Reading the interface of a minibinder against a Tc1-like transposase domain

This site posed a problem of mixed chemistry: an exposed strand edge offered backbone hydrogen bonds and greasy side chains, while the helices beside it mingled nonpolar patches with acids and amides. A binder had to cover the oily surface without stranding polar groups away from water. The target was a bacterial Tc1-like transposase DDE domain-containing protein.

Target sequence: MELWAMDEHRVGLKPMVRRLWVPWWETPIAKVQWRYEWVWVWGFVHPASGQTYWWLLPRVNIQLFNQVLADFAQHFSLGQNKHVILTVDQAGWHTGQDIVLPEGLHLEFLPPYSPELQPAERLWSILDEPIANRTFENIFELEQLLCNRCCVLLKQPELIRGLTHFHWWQDAKA

Starting binder, 75 residues: MPRINRFSKSPEIALELLKLFPDEEVEIRALNFTLVKTSDGAEAIVSADASDEDIEEARRVFSEAGVKFYRAKRQ

Co-folded model of the target and the binder:
Amino acid sequence: MELWAMDEHRVGLKPMVRRLWVPWWETPIAKVQWRYEWVWVWGFVHPASGQTYWWLLPRVNIQLFNQVLADFAQHFSLGQNKHVILTVDQAGWHTGQDIVLPEGLHLEFLPPYSPELQPAERLWSILDEPIANRTFENIFELEQLLCNRCCVLLKQPELIRGLTHFHWWQDAKA
Amino acid sequence: MPRINRFSKSPEIALELLKLFPDEEVEIRALNFTLVKTSDGAEAIVSADASDEDIEEARRVFSEAGVKFYRAKRQ
């Protein structure tokens, strides 16, 4: 029985600020367009191995959570002979009555306000590294770069294991 | 148009995702295919690099659901 963690991370377009070269005695005039478009990165991690699994979604809700869980269970062949405990925070779409758990998948909830206990929190800085201090013309450009980043991280389990494997985080015996 | 990016192969789950966007155009990108729903219906394009087994599974599932199915040409 493997112990995994999962969390969601919202990434948005940065405000567009037109930077102008002006003499030092002039106040730069910048036109700012606030852009409130988001990509939700859903990250799964098995800290003992550094294995990851990713989704990029335009929003979060219980119905999407159910499909993501079904996909996870199918992808990793969970069922009677293979079980995963998935540790998540207490967000409303993780705790609602309409949640449908696939066979072999079990949720475990972190205490409130406990991000230091969530291995998936360690993913976000390394995920965001290639997008830091960049601006994008549209959400699709950001999305493509994030997809490419997820592909890179999928191939780096030793790095992920080093970032996420707390010494108390142990797979359970069957 | 909202876009979903998945790192799995399941065509069945892609079809279930379409039901969650009932009055919206949506693009669902998966490991081996892209499924697009528009006002005119749904189409699937399968990656040229997909295995024969994955192509046949996608063809079966999308055909049964009435989704037009195409395979991308290799370069």

All structures and binding effects here were computed estimates, and only experiments could confirm them.

The starting binder laid its first strand against target Leu56 and its first helix across target Trp55, Leu64, Gln67 and Asp71. Each trial made one or more swaps in the best binder so far, called the working design.

Trial 1. Basically, R3E, N5A and L17G pushed predicted binding far downward, leaving no reliable bound structure. Binder Arg3 had formed a salt bridge with target Glu143, Asn5 had hydrogen-bonded to the same acid, and helical Leu17 had covered target Trp55 and Gln67. Charge repulsion, a lost hydrogen bond and a cavity were all plausible causes, but could not be separated.

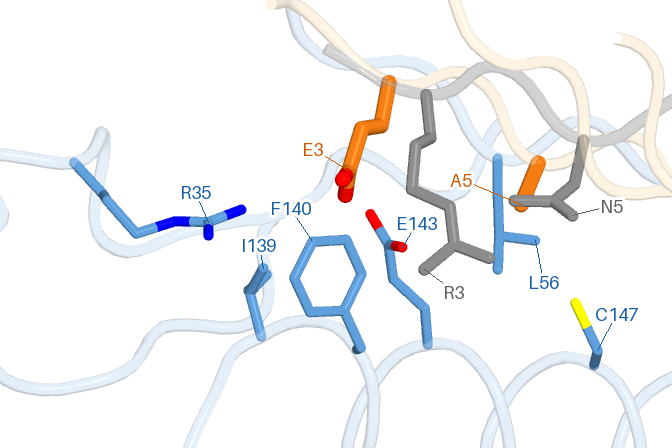
R3E and N5A near target Leu56, Phe140, Glu143 and Cys147, with old side chains gray, new ones orange and target residues blue. Each close-up shows one of several predicted models, with close polar atoms joined by dashes; the discussion ignores those that don't recur across predictions.

Trial 2. With R3K installed, the binder was predicted to be inferior. Lysine on the first strand still rested against target Phe140 and Glu143, but the salt bridge disappeared. Positive charge alone was apparently insufficient; arginine's longer reach and broad guanidinium group probably met the carboxylate better.

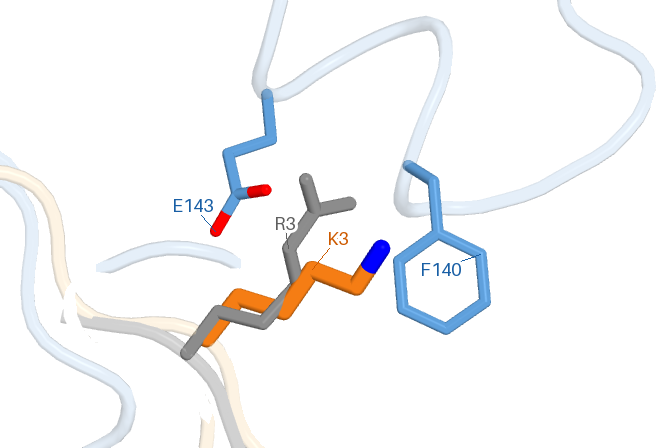
R3K beside target Phe140 and Glu143.

Trial 3. The R3E and S8A variant's computed affinity decreased sharply, and its placement became uncertain. Glu3 would have faced the like charge of target Glu143, while alanine removed the loop hydroxyl through which binder Ser8 could bond to target Tyr53 and Asp71. Either could have contributed.

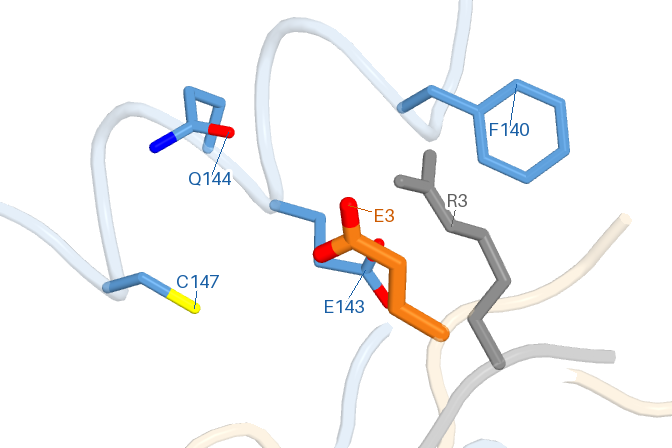
R3E near target Phe140 and Glu143, with the variant laid onto the earlier design's pose.

Trial 4. Within the binder, I4V, I13L and E16S decreased predicted affinity. Val4 still touched target Trp55 and Leu57. On the helix, Leu13 traded target Ala70 for Trp55, and short Ser16 only grazed Gln67, which binder Leu20 now reached. Hydrogen bonds from binder Ser8 to target Asp71 and from Ser10 to Gln74 also vanished, suggesting a small shift in seating. The starting binder remained the working design.

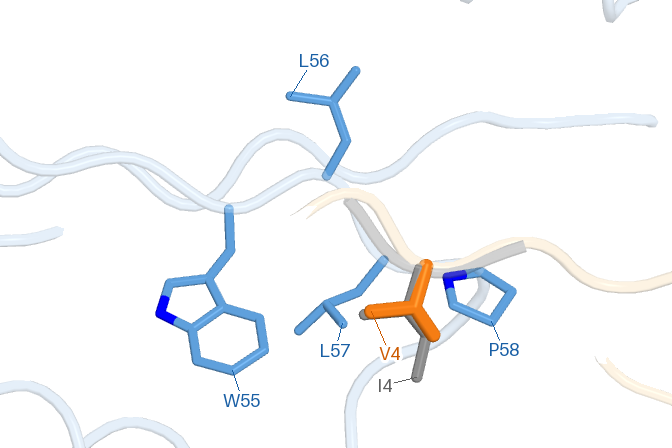
I4V beside target Trp55, Leu57 and Pro58.

Trial 5. Basically, N5H and F21Y pushed predicted binding upward. His5 preserved the backbone pairing with target Leu56, although asparagine's contacts with Glu143 and Cys147 were absent. In the loop after the helix, Tyr21 kept target Arg59 but lost Pro58 and Leu64. These contacts did not explain the gain, and neither swap could be credited alone. Both entered the working design.

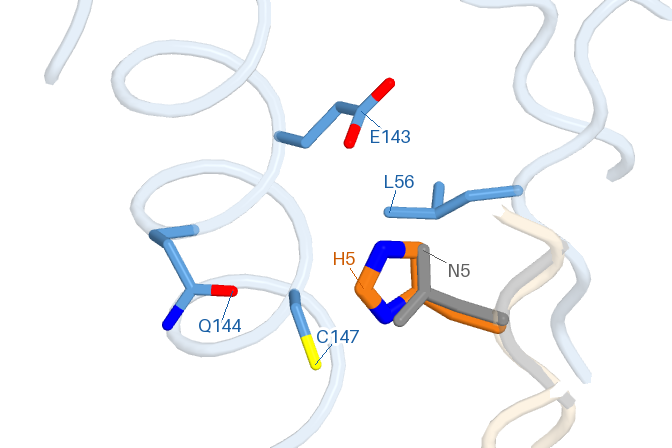
N5H among target Leu56, Glu143, Gln144 and Cys147.

Trial 6. With I13H, Y21F and R29Q installed, the binder was predicted to be far inferior. His13 made new hydrogen bonds to target Gln67 and Asp71 but left Ala70, and Phe21 recovered Pro58 and Leu64. On the second strand, Gln29 scarcely reached target Gln144, arginine's hydrogen-bond partner. Binder Ser10 and Glu16 also lost their contacts. Perhaps the new bonds could not repay the cost of burying a polar ring beside target Trp55, though three swaps left the cause open.

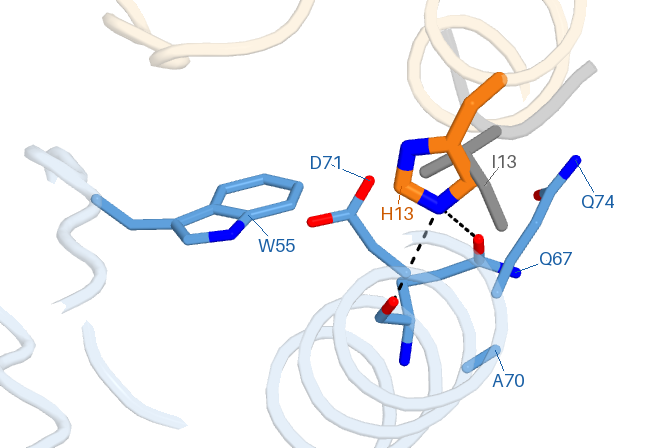
I13H among target Trp55, Gln67, Ala70, Asp71 and Gln74.

Trial 7. The E16A variant's predicted affinity fell steeply, and no dependable complex emerged. Binder Glu16 had simply lain against target Gln67, so that contact hardly explained so large an effect. A long polar side chain may have suited this helix position, but serine had still allowed a bound structure in trial 4.

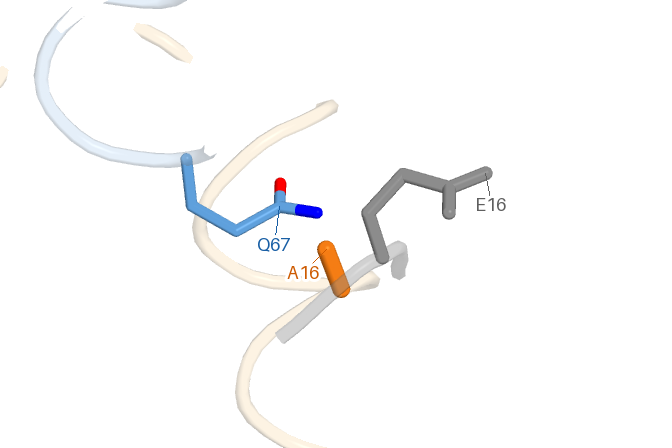
E16A opposite target Gln67.

Trial 8. Within the binder, F7M and E16V greatly decreased computed affinity, with no trustworthy pose. The loop residue Phe7 had nestled among target Trp54, Cys147, Cys150, Cys151 and Leu154, a nonpolar patch that flexible methionine might fill less well. However, valine also removed Glu16, whose replacement alone had just proved costly, so methionine's share was unknown.

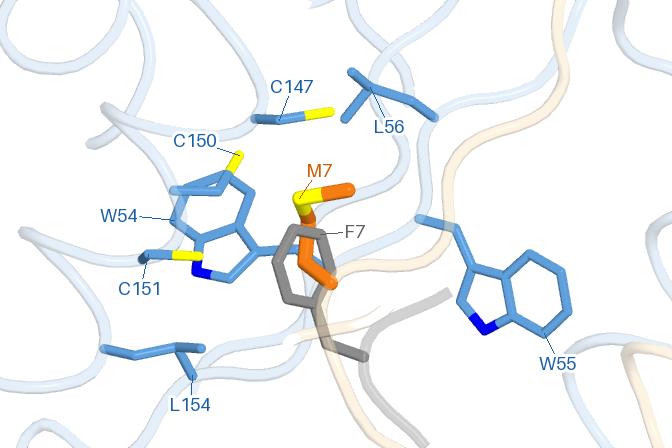
F7M among target Trp54, Cys147, Cys150, Cys151 and Leu154.

Trial 9. Basically, I4V by itself pushed predicted binding downward. Binder Ile4 had spanned target Trp55, Leu57 and Pro58, whereas valine, one carbon smaller, missed Pro58. Both residues suit a strand, so the loss probably came from less complete filling of this hydrophobic surface.

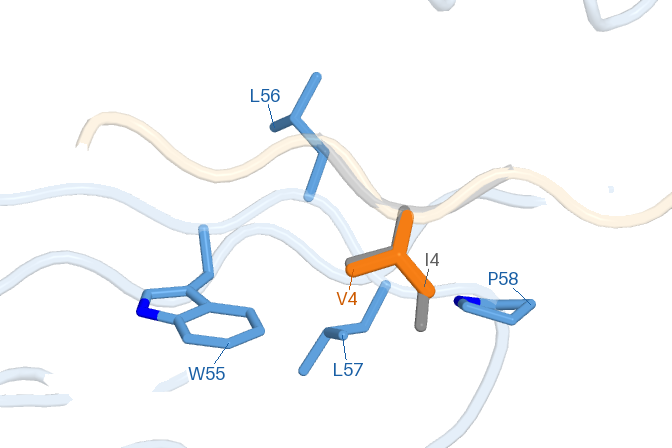
I4V against target Trp55, Leu57 and Pro58.

Trial 10. With L20F and E24D installed, the binder was expected to be much inferior and could not be placed with confidence. Helical Leu20 had fitted against target Gln63 and Leu64, and loop residue Glu24 had paired with target Arg59. Phenylalanine may have crowded the first site, or the shorter aspartate may have fallen short of the second.

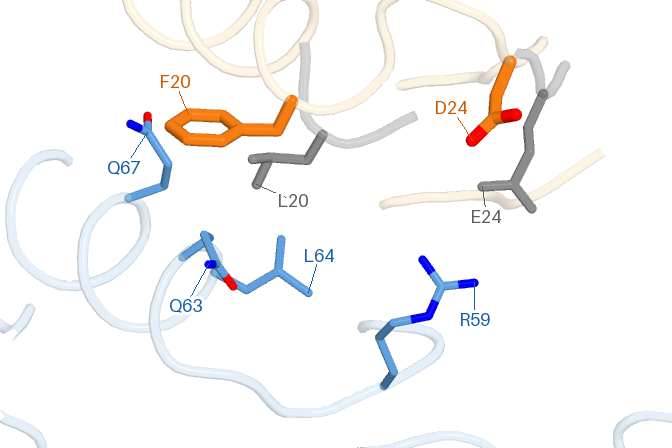
L20F and E24D near target Arg59, Gln63, Leu64 and Gln67.

Trial 11. The R3Q and Y21A variant's predicted affinity dropped heavily, again without a credible pose. Neutral glutamine could not reproduce Arg3's salt bridge to target Glu143, and alanine removed the ring lying against target Arg59. The swaps thus probably loosened two separate anchors.

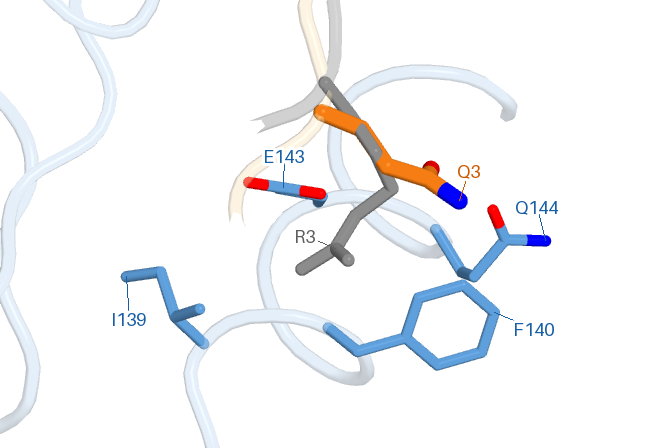
R3Q near target Phe140 and Glu143, with the variant laid onto the earlier design's pose.

Trial 12. Within the binder, S10A and L17F strongly decreased modelled affinity and left the complex unresolved. Alanine could not supply Ser10's hydrogen bond from the loop to target Gln74. Phenylalanine demanded more room where Leu17 had met target Trp55 and Gln67. Crowding was plausible, but neither swap was tested alone.

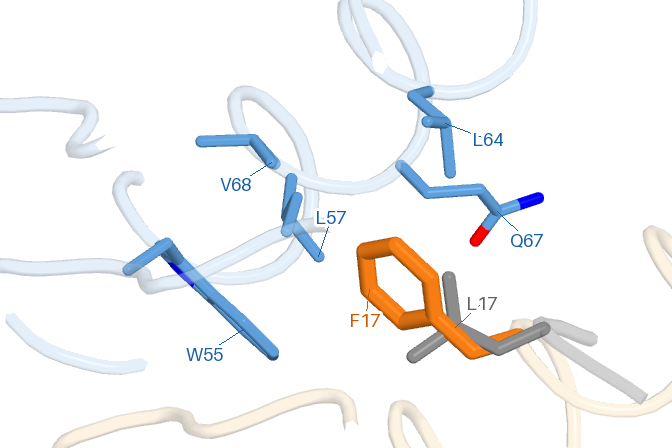
L17F among target Trp55, Leu57, Leu64, Gln67 and Val68.

Trial 13. Basically, R6M pushed predicted binding upward. Methionine on the first strand kept arginine's contact with target Trp55 and gave up its salt bridge to Asp71. Binder Phe7 gained target Trp55 and Leu56 while losing Leu154, and binder Ile13 also reached Trp55. An uncharged side chain apparently let the binder close around the tryptophan, which seemed worth more than the ion pair. Met6 joined the working design.

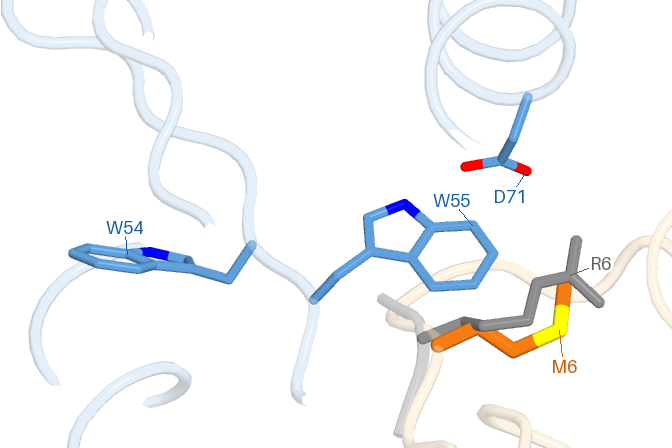
R6M near target Trp54, Trp55 and Asp71.

Trial 14. With F7L and E16Q installed, the binder was predicted to be inferior. Leu7 touched target Tyr53, Trp54 and Leu154, abandoning Trp55, Leu56 and the cysteines. Gln16 still lay against target Gln67. Binder Ile13 slipped from target Trp55, and hydrogen bonds from Tyr21 to target Arg59 and from Arg29 to Gln144 disappeared. Poorer filling by leucine was one possible cause, and the lost charge at 16 another.

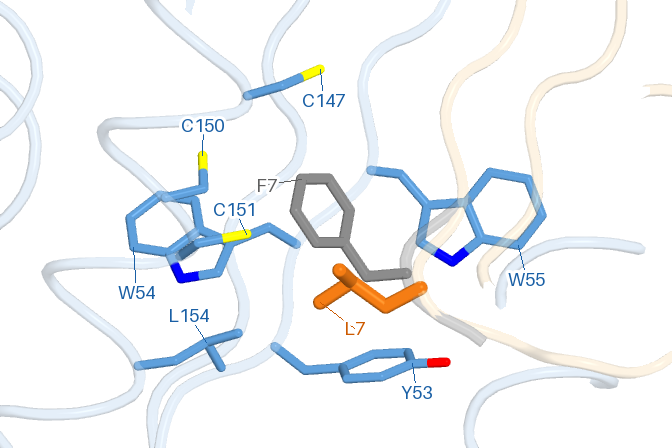
F7L among target Tyr53, Trp54, Cys147, Cys151 and Leu154.

Trial 15. The H5N, F7L and Y21F variant's predicted affinity was roughly maintained. Asn5 kept the backbone pairing with target Leu56 but lacked the bond to Glu143 that His5 had by then acquired. Leu7 again left the cysteines, and binder Ser10 lost target Gln74. Phe21 exchanged a hydrogen bond to target Arg59 for contact with Pro58 and Leu64. Gains and losses may have cancelled, so leucine at 7 was tolerable in this company. The working design stood.

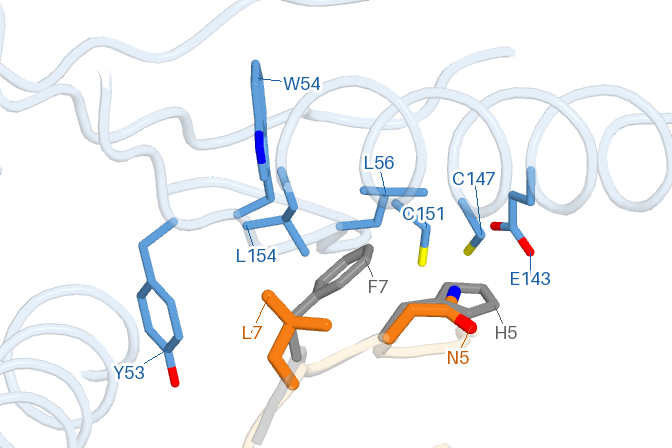
F7L and H5N near target Tyr53, Leu56, Glu143, Cys147 and Leu154.

Trial 16. Within the binder, S8G, Y21F and V36R increased predicted affinity. Gly8 replaced serine's bond to target Asp71 with a backbone hydrogen bond to Tyr53. Phe21 regained target Pro58 and Leu64, and Phe7 recovered Leu154, while His5 lost Glu143 and Cys147, and Arg29 lost Phe140. Position 36, on the third strand, made no lasting target contact before or after. A closer-fitting loop and better nonpolar coverage were reasonable explanations, though no swap was isolated. All three were carried forward.

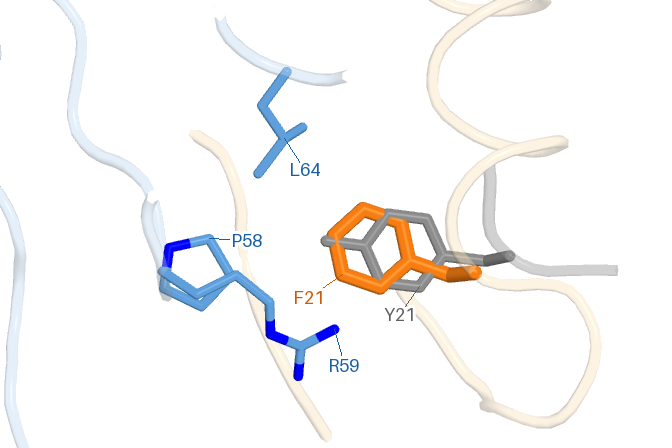
Y21F beside target Pro58, Arg59 and Leu64.

Trial 17. Basically, G8T pushed predicted binding far downward. Threonine pressed against target Tyr53 in place of glycine's backbone hydrogen bond. Binder Phe7, Ser10 and Ile13 lost target Leu154, Gln74 and Ala70, respectively, although His5 and Arg29 recovered their earlier contacts. Since serine had been accommodated here, threonine's branching probably displaced the loop.

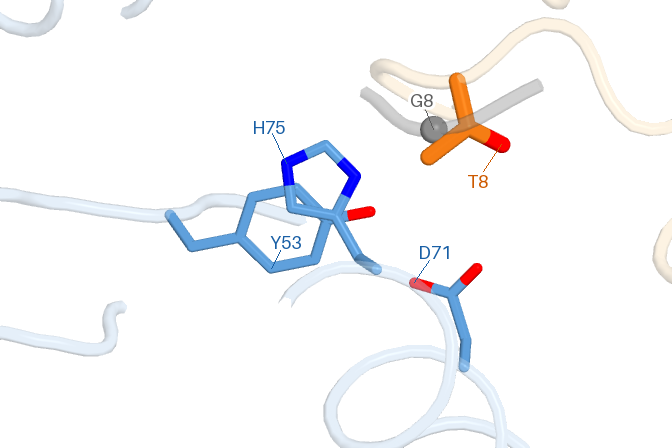
G8T near target Tyr53, Asp71 and His75.

The best design was that of trial 16, carrying N5H, R6M, S8G and V36R, with Phe21 restored. It was predicted to bind far better than the start, through a confidently modelled interface.

Final binder: MPRIHMFGKSPEIALELLKLFPDEEVEIRALNFTLRKTSDGAEAIVSADASDEDIEEARRVFSEAGVKFYRAKRQ

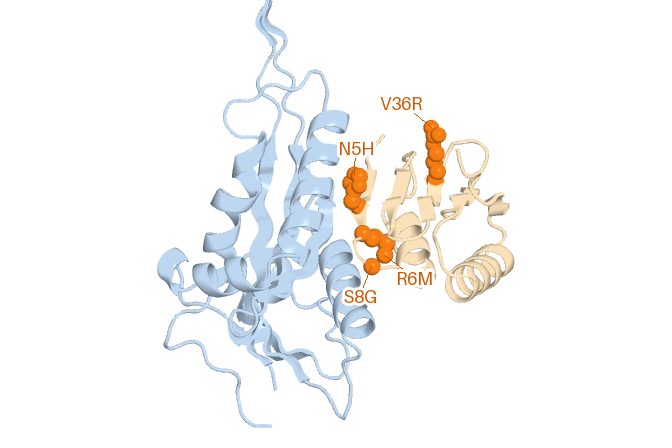
The whole final complex, with the target pale blue, the binder pale orange and side chains that differ from the start as orange spheres.

The predictions favored a binder strand paired through position 5 with the backbone of target Leu56, and nonpolar side chains around target Trp55: full-sized Ile4, uncharged Met6, Ile13 and Leu17. Binder Phe7 covered the cysteine patch more fully than leucine, and a small, unbranched residue suited position 8. Binder Leu20 and Phe21 covered target Leu64, though these preferences, like those at 13 and 17, rested on combined swaps.

Around that core, the predictions favored binder Arg3 against target Glu143 and Glu16 against Gln67, while Ser10 and Glu24 supplied polar links to target Gln74 and Arg59. The clearest things to avoid were lysine at 3, valine at 4, threonine at 8 and alanine at 16. Acid at 3 and extra bulk at 17 or 20 were also suspect. Polar contacts had to be judged individually, since losing the salt bridge at 3 accompanied weaker predicted binding, whereas losing the one at 6 accompanied stronger.